Nanobody substitutions against a DUF6922 domain

The surface the nanobody covers is mostly helical, with a few loop residues, and mixes aliphatic and aromatic side chains with charged ones. It belongs to a DUF6922 domain-containing protein from the Microgenomates group.

Target sequence: MSIPKFLQTYLASYDLSKMDIQRDKDIIITEILNKGDGKALDWLVKSYKRNEIKEIVSKPVRGSWMRSVLDYWIKVFDLDIPKLVYNKSIINLNPY

Starting nanobody: EVQLVESGGGLVEAGGSLRLSCVASGLTFSTSNTAWFRQVPGQEREFVSHIFRNGLFTYYADSVKGRFTISRDNAKNAMYLQMNELKPDDTAVYYCAASRNEKVFGIPESYYTFWGQGTQVTVSS

Backbone model:
């Protein structure tokens, strides 16, 4: 499945033509959950199962998450993330 | 013109159940983030629950988690709040709220621009 062009806004530092939906799912899911609008989230849930999205949130990519966004999705998925992992995942320079 | 109309409030004994409904016109719930809030007179509105427009992600305040269930019927353009195991502390006016904001899903009252008139829920001990 090709990655739609409208997602380029949320994957600004990436060349979509070189991305793979399965190989790069950690990046794609993380960026869309942090930056995406409702249209992007609609695509995400058509492209990945709920448990796949939950898995990415449960092991959050280092340095990639806005705190308020991660807190929201942790509550949505009812997750318990170790404090060290949580703290390492947060973007320090992103005031939300 | 956007209108949100709540119904289903009433008087119920502690431990009982109620189901609130919110029907929208001028706004499509399947393309909007929607929520329930409640307010006790003299207090600020309190977030209760929200459902994302795709219907797959729901979020609950800790005080109601496990007892309340938010749901939606896109064919009727309606949103529901099933309230089980009601407590006197659940007594409040319940408001349906919606936002056309495509980018943000949120808990703060300020995120929502459209509000219903509210429906009273009273839980007797």
């Amino acid at each position: 499945m090709s990655i739609p062009k409208f997602l380029q806004t949320y994957l600004a530092s990436y060349d979509l033509s070189k991305m793979d939906i399965q190989r790069d799912k950690d990046i794609i899911i993380t960026e869309i959950l942090n930056k995406g609008d409702g249209k992007a989230l609609d695509w995400l849930v058509k492209s990945y199962k709920r448990n796949e999205i939950k898995e990415i949130v449960s092991k959050p990519v280092r340095g990639s998450w806005m705190r308020s966004v991660l807190d929201y999705w942790i509550k949505v998925f009812d997750l318990d993330i170790p404090k060290l992992v949580y703290n390492k995942s947060i973007i320090n320079l992103n005031p939300y | 013109e956007v209108q949100l109309v709540e119904s289903g409030g009433g008087l119920v004994e502690a431990g009982g159940s109620l189901r609130l409904s919110c029907v929208a016109s001028g706004l499509t719930f399947s393309t909007s983030n929607t929520a329930w809030f409640r307010q006790v007179p003299g207090q600020e509105r309190e977030f209760v629950s929200h459902i994302f427009r795709n219907g797959l992600f729901t979020y609950y305040a800790d005080s109601v988690k496990g007892r309340f269930t938010i749901s939606r019927d896109n064919a009727k353009n309606a949103m529901y709040l099933q309230m089980n195991e009601l407590k006197p502390d659940d007594t409040a006016v319940y408001y349906c709220a919606a936002s056309r904001n495509e980018k943000v899903f949120g808990i703060p009252e300020s995120y929502y621009t459209f509000w219903g008139q509210g429906t009273q829920v009273t839980v007797s001990s």

Structures and outcomes here are all computed rather than measured, with each substitution judged by how a model rates the predicted interface. Numbering runs sequentially along each chain, not by an antibody scheme. Each mutant is built from and compared with the current lead, initially the starting nanobody.

F52→I + Y59→D, both in CDR2, is predicted to weaken binding. I52 only grazes the target, whereas F52 packs against its G38 and L41. D59 makes a salt bridge to target K75 but gives up the tyrosine's packing on Y72 and V76, and the binder's D62 loses its own bridge to K75. The new charge pair may merely replace an old one, though neither substitution is isolated.

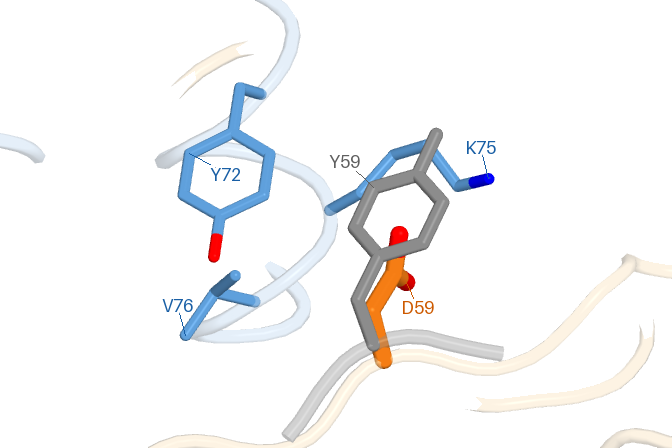
Y59→D by target Y72, K75 and V76, with the old side chain gray, the new one orange and target residues blue. Here and below, any dashes link polar atoms that lie close in one sampled model; the description keeps to bonds found in a majority of the models.

With H50→F in CDR2, computed binding goes down sharply, and the model cannot place the binder reliably. H50 both packs against target Y72 and hydrogen bonds to it. Phenylalanine is larger and has no ring nitrogens, so the lost bond or crowding could be responsible.

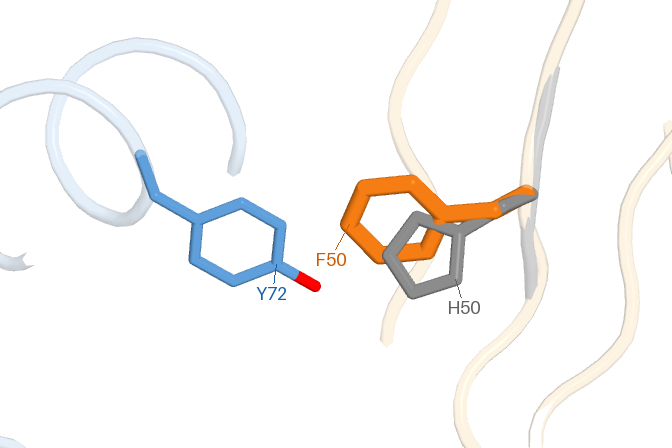
H50→F near target Y72, overlaid on the earlier design's pose.

Y59→F ranks worse, and its binding mode is uncertain. Only the hydroxyl is removed, which suggests that the tyrosine's hydrogen bond to target K75 matters alongside its ring packing.

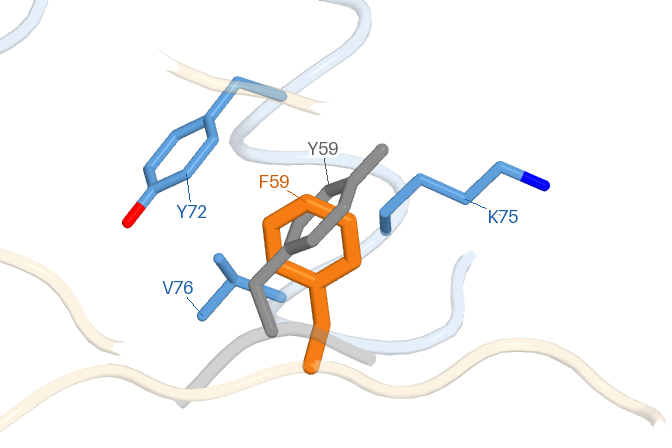
Y59→F beside target Y72, K75 and V76.

F52→G leaves computed binding about unchanged. The ring's contacts with target G38 and L41 vanish, but the binder's F57 and V104 now reach L41. Neighbors apparently compensate for the missing bulk. The starting nanobody remains the current lead.

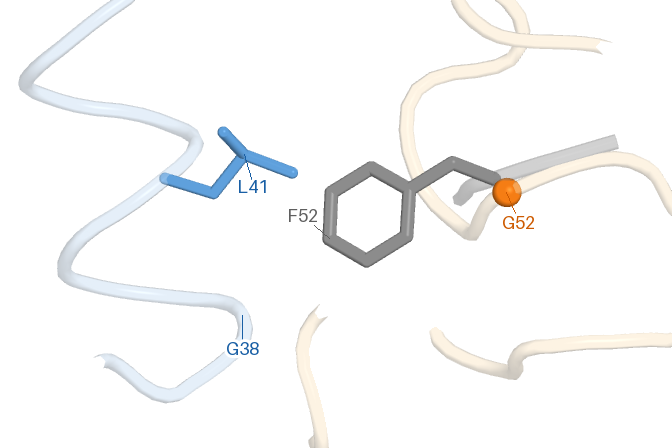
F52→G beside target G38 and L41.

R53→D in CDR2 is far less likely to bind, by the model, which finds no dependable pose. R53 forms a salt bridge with target D42, lies against G38 and hydrogen bonds to its backbone. Aspartate is too short to mimic this and would probably repel D42.

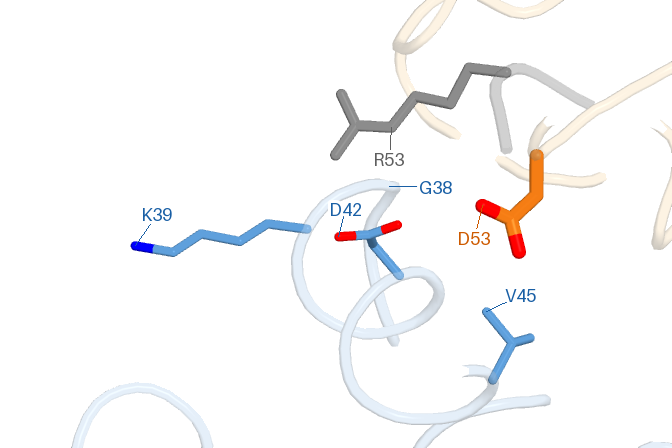
R53→D with target G38, K39, D42 and V45.

F57→H, also in CDR2, ranks much worse and yields no trustworthy complex. F57 sits against target V45, W73, V76 and F77. A smaller, more polar ring is probably a poor match for that hydrophobic patch.

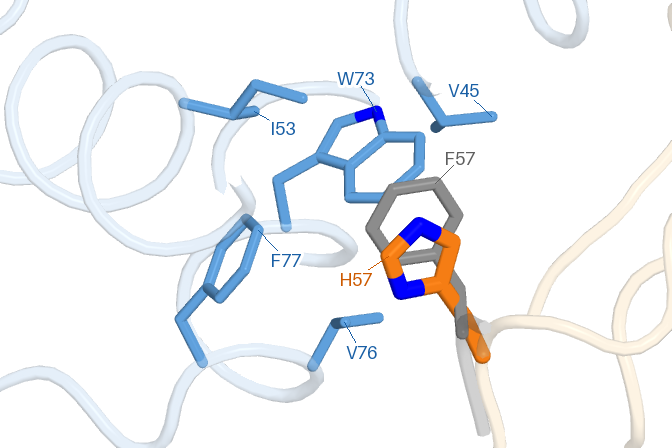
F57→H among target V45, I53, W73, V76 and F77.

For E102→D in CDR3, computed binding goes up. The backbone hydrogen bond to target G38 stays, while the shorter side chain adds hydrogen bonds to the backbone of G38 and K39 and packs against D37 and G38. Aspartate often caps the exposed NH groups at the start of a helix, and such a fit may outweigh the like charge of D37. The binder's F57 and V104 also take over from F105 against target L41. This mutant becomes the current lead.

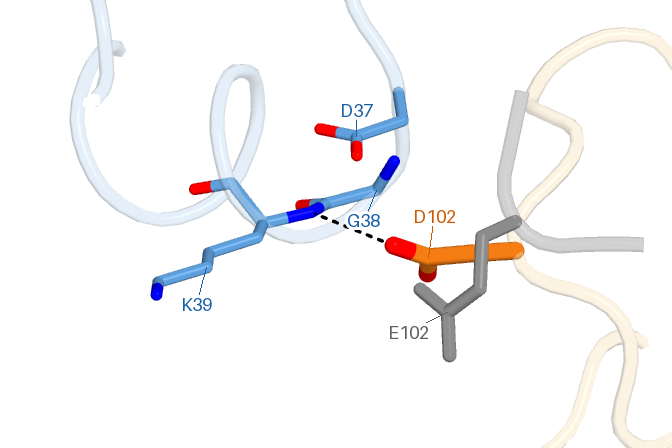
E102→D next to target D37, G38 and K39.

N54→K in CDR2 is predicted to weaken binding. N54 brushes target L41, D42 and V45. The lysine only skims D42, forming no salt bridge, and the binder's D102 loses its packing on target D37. These small shifts do not clearly explain the decline.

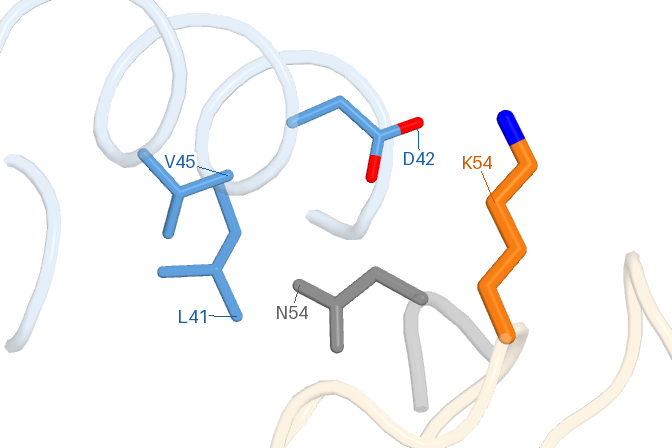
N54→K near target L41, D42 and V45.

D102→S ranks worse. Serine keeps the backbone hydrogen bond to target G38 but loses the aspartate's packing and side-chain hydrogen bonds. Those interactions seem worth more than relief from the negative charge of target D37.

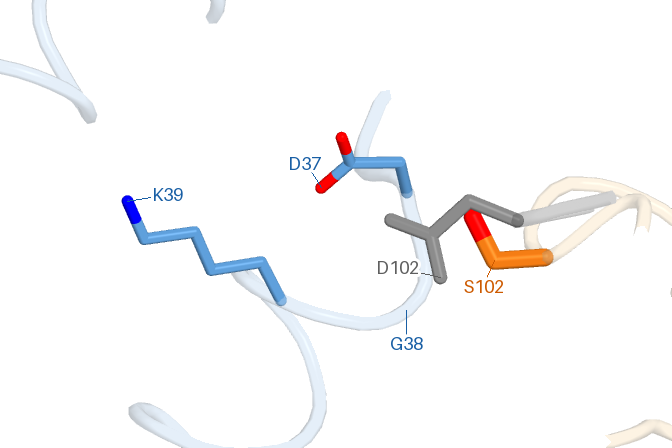
D102→S next to target D37, G38 and K39.

Computed binding goes down with F57→Y + D102→H. Y57 retains most of the hydrophobic patch, trading target L41 for R50. H102 still rests on target D37 and G38 but makes none of the aspartate's hydrogen bonds, and the binder's R53 loses its bond to the G38 backbone. The lost bonds are a plausible cause, but the two substitutions cannot be separated.

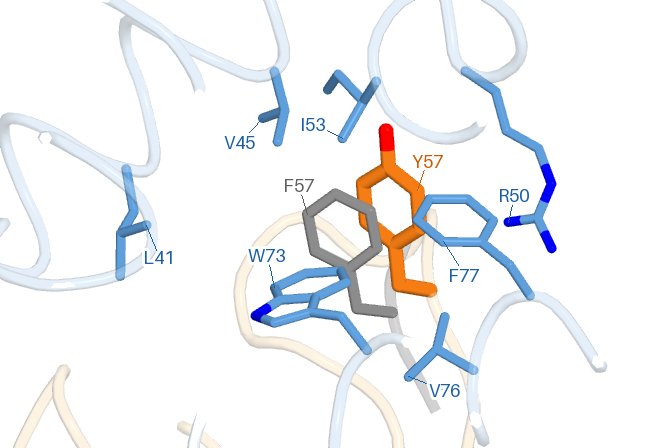
F57→Y among target L41, V45, R50, I53, W73, V76 and F77.

R53→N is predicted to weaken binding greatly, with no settled pose. Asparagine is short and neutral, so it cannot form the salt bridge to target D42. Repulsion alone is therefore unlikely to explain the earlier aspartate result, and the arginine's charge or reach seems to count.

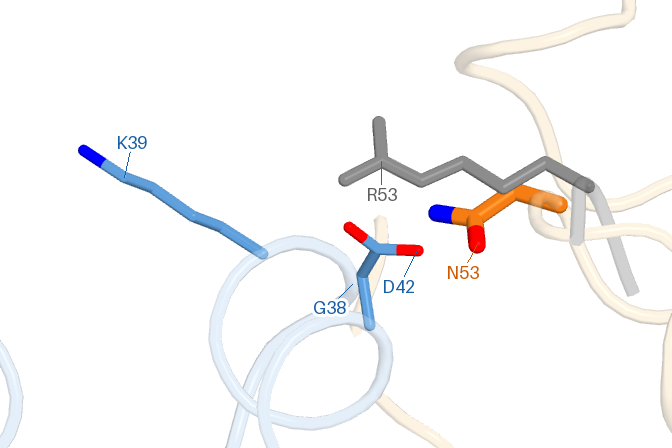
R53→N with target G38, K39 and D42.

The CDR2 pair L56→M + F57→M ranks far worse, and the model is unsure where it sits. In the current lead, L56 packs against target V45 and F57 fills the adjoining patch. Flexible methionines keep the hydrophobic character but perhaps not the necessary shape, and either could be responsible.

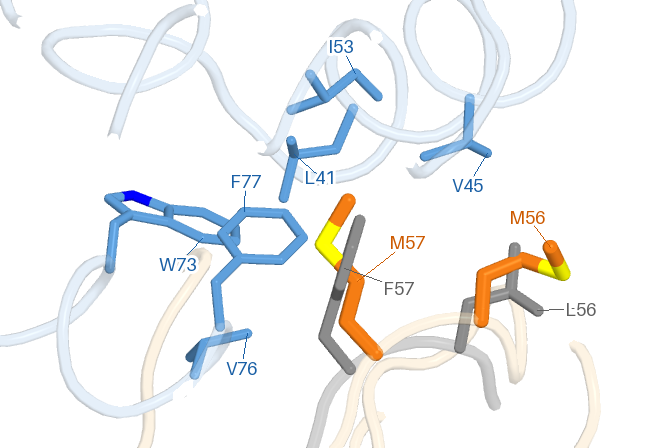
L56→M + F57→M with target L41, V45, I53, W73, V76 and F77.

By the model, N54→K + F57→M is much less likely to bind, again without a reliable pose. N54→K alone costs less, so removing the F57 ring from the target's hydrophobic patch probably adds to the damage.

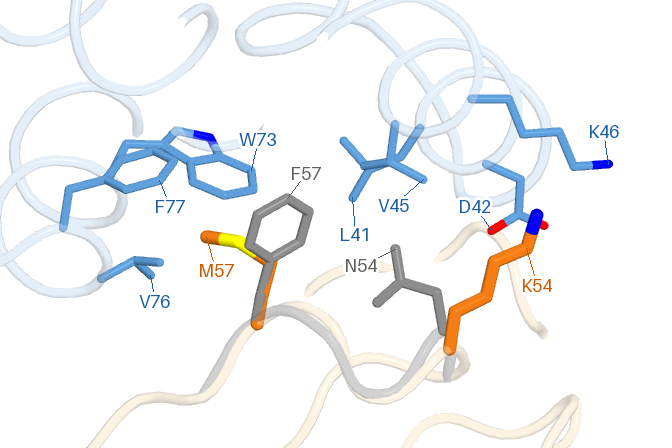
N54→K + F57→M, overlaid on the earlier design's pose, with target L41, D42, V45, K46, W73, V76 and F77.

N54→G + D102→T ranks worse. G54 has no lasting contact with the target, and T102, like serine, keeps only the backbone bond to target G38. The binder's R53 also loses its hydrogen bond to G38. This fits a preference for aspartate at 102, though a more flexible CDR2 could contribute.

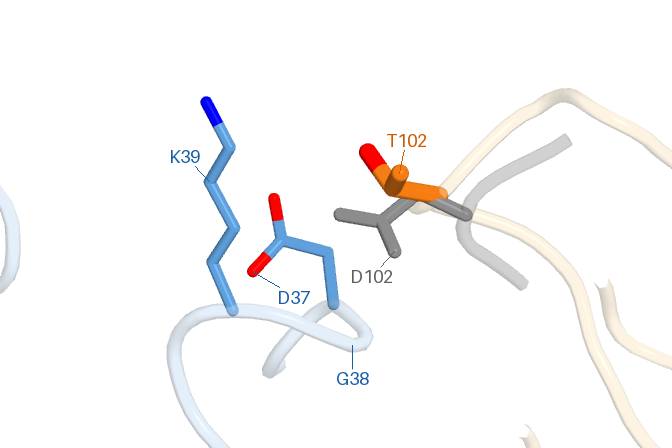
D102→T next to target D37, G38 and K39.

With D102→S + F105→Y in CDR3, computed binding goes down steeply. S102 now hardly meets target G38, and Y105 keeps the phenylalanine's contact with target Y72 but loses V69. The drop exceeds that of D102→S alone, suggesting that a hydroxyl at 105 is unwelcome, at least in this combination.

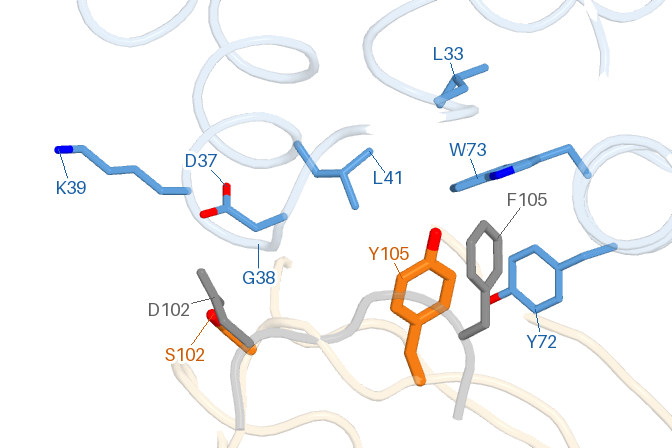
D102→S + F105→Y with target L33, D37, G38, K39, L41, Y72 and W73.

R53→Y ranks much worse and leaves the pose unresolved. Tyrosine offers bulk and a hydrogen bond donor but no positive charge for target D42. Like aspartate and asparagine here, it points to the importance of that salt bridge.

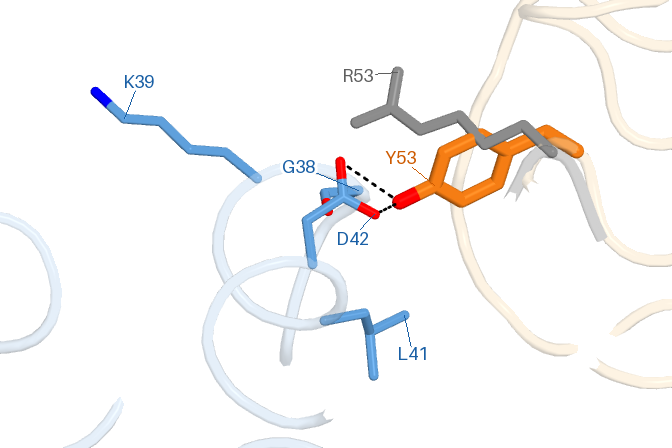
R53→Y with target G38, K39, L41 and D42.

F57→K is predicted to weaken binding severely, and no credible pose emerges. It replaces the ring lying against target L41, V45, W73, V76 and F77 with a flexible, charged chain, which is probably costly to bury there.

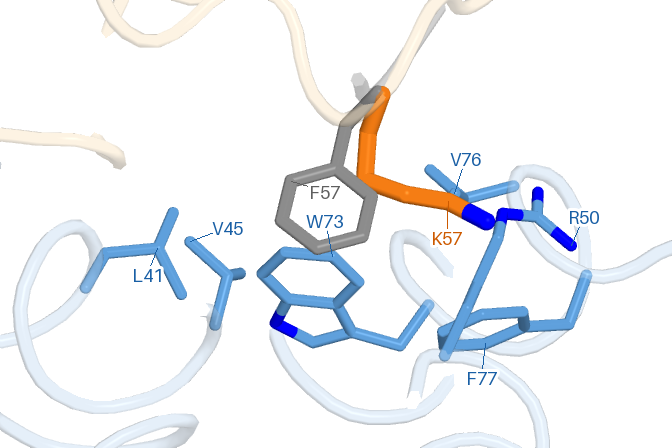
F57→K, overlaid on the earlier design's pose, with target L41, V45, R50, W73, V76 and F77.

F52→L + Y111→D is predicted to strengthen binding greatly. L52 only lightly touches target L41, Y72 and W73, in place of the phenylalanine's packing on G38 and L41. Binder position 111, in CDR3, makes no persistent target contact before or after, and the binder's V104 loses target W73. The contacts do not explain the gain. The loops may settle differently, but neither substitution can be credited alone. Both carry into the current lead.

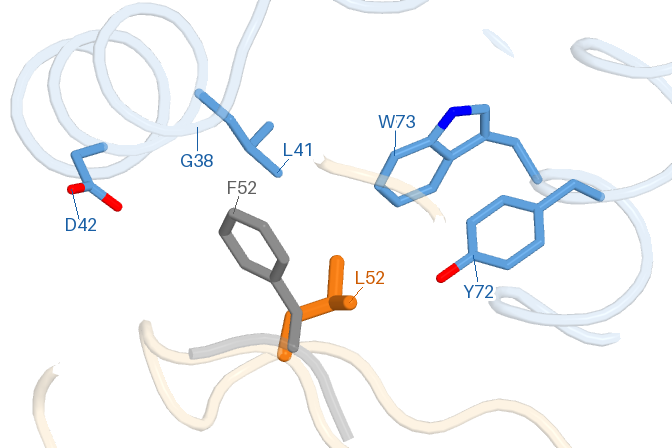
F52→L among target G38, L41, D42, Y72 and W73.

The best design overall is thus F52→L + E102→D + Y111→D. It ranks far better than the start, with moderate confidence in its predicted interface.

Final nanobody: EVQLVESGGGLVEAGGSLRLSCVASGLTFSTSNTAWFRQVPGQEREFVSHILRNGLFTYYADSVKGRFTISRDNAKNAMYLQMNELKPDDTAVYYCAASRNDKVFGIPESDYTFWGQGTQVTVSS

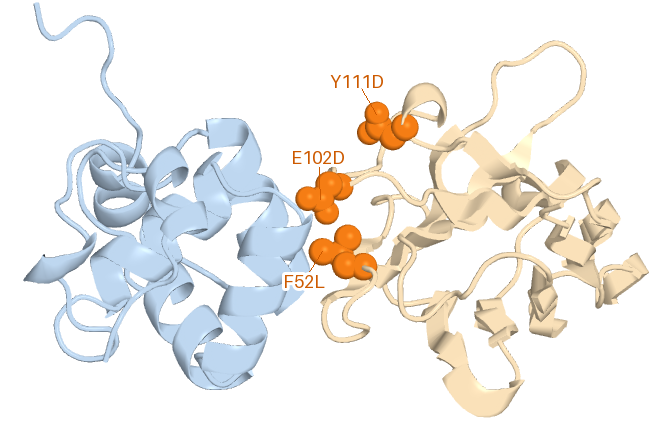
The whole final complex, with the target pale blue, the binder pale orange and side chains that differ from the start as orange spheres.

The predictions favor a hydrophobic center surrounded by specific polar contacts. The binder's F57 covers target L41, V45, W73, V76 and F77, with L56 against V45 and F105 against V69, Y72 and W73. Around them, binder R53 pairs with target D42, H50 hydrogen bonds to target Y72, and Y59 to target K75. The framework's D62 and K65 form salt bridges with target K75 and D78.

At binder position 102 the predictions prefer aspartate, lying against target D37 and G38 and bonded backbone to backbone with G38, although its side-chain hydrogen bonds are not seen in the final model. Position 52 appears not to need a ring, and leucine there is favored together with aspartate at 111. The predictions argue against a polar or charged side chain at 57, removing the arginine at 53, lysine at 54, serine at 102, and phenylalanine at 50 or 59, where the rings seem to need their hydrogen-bonding atoms.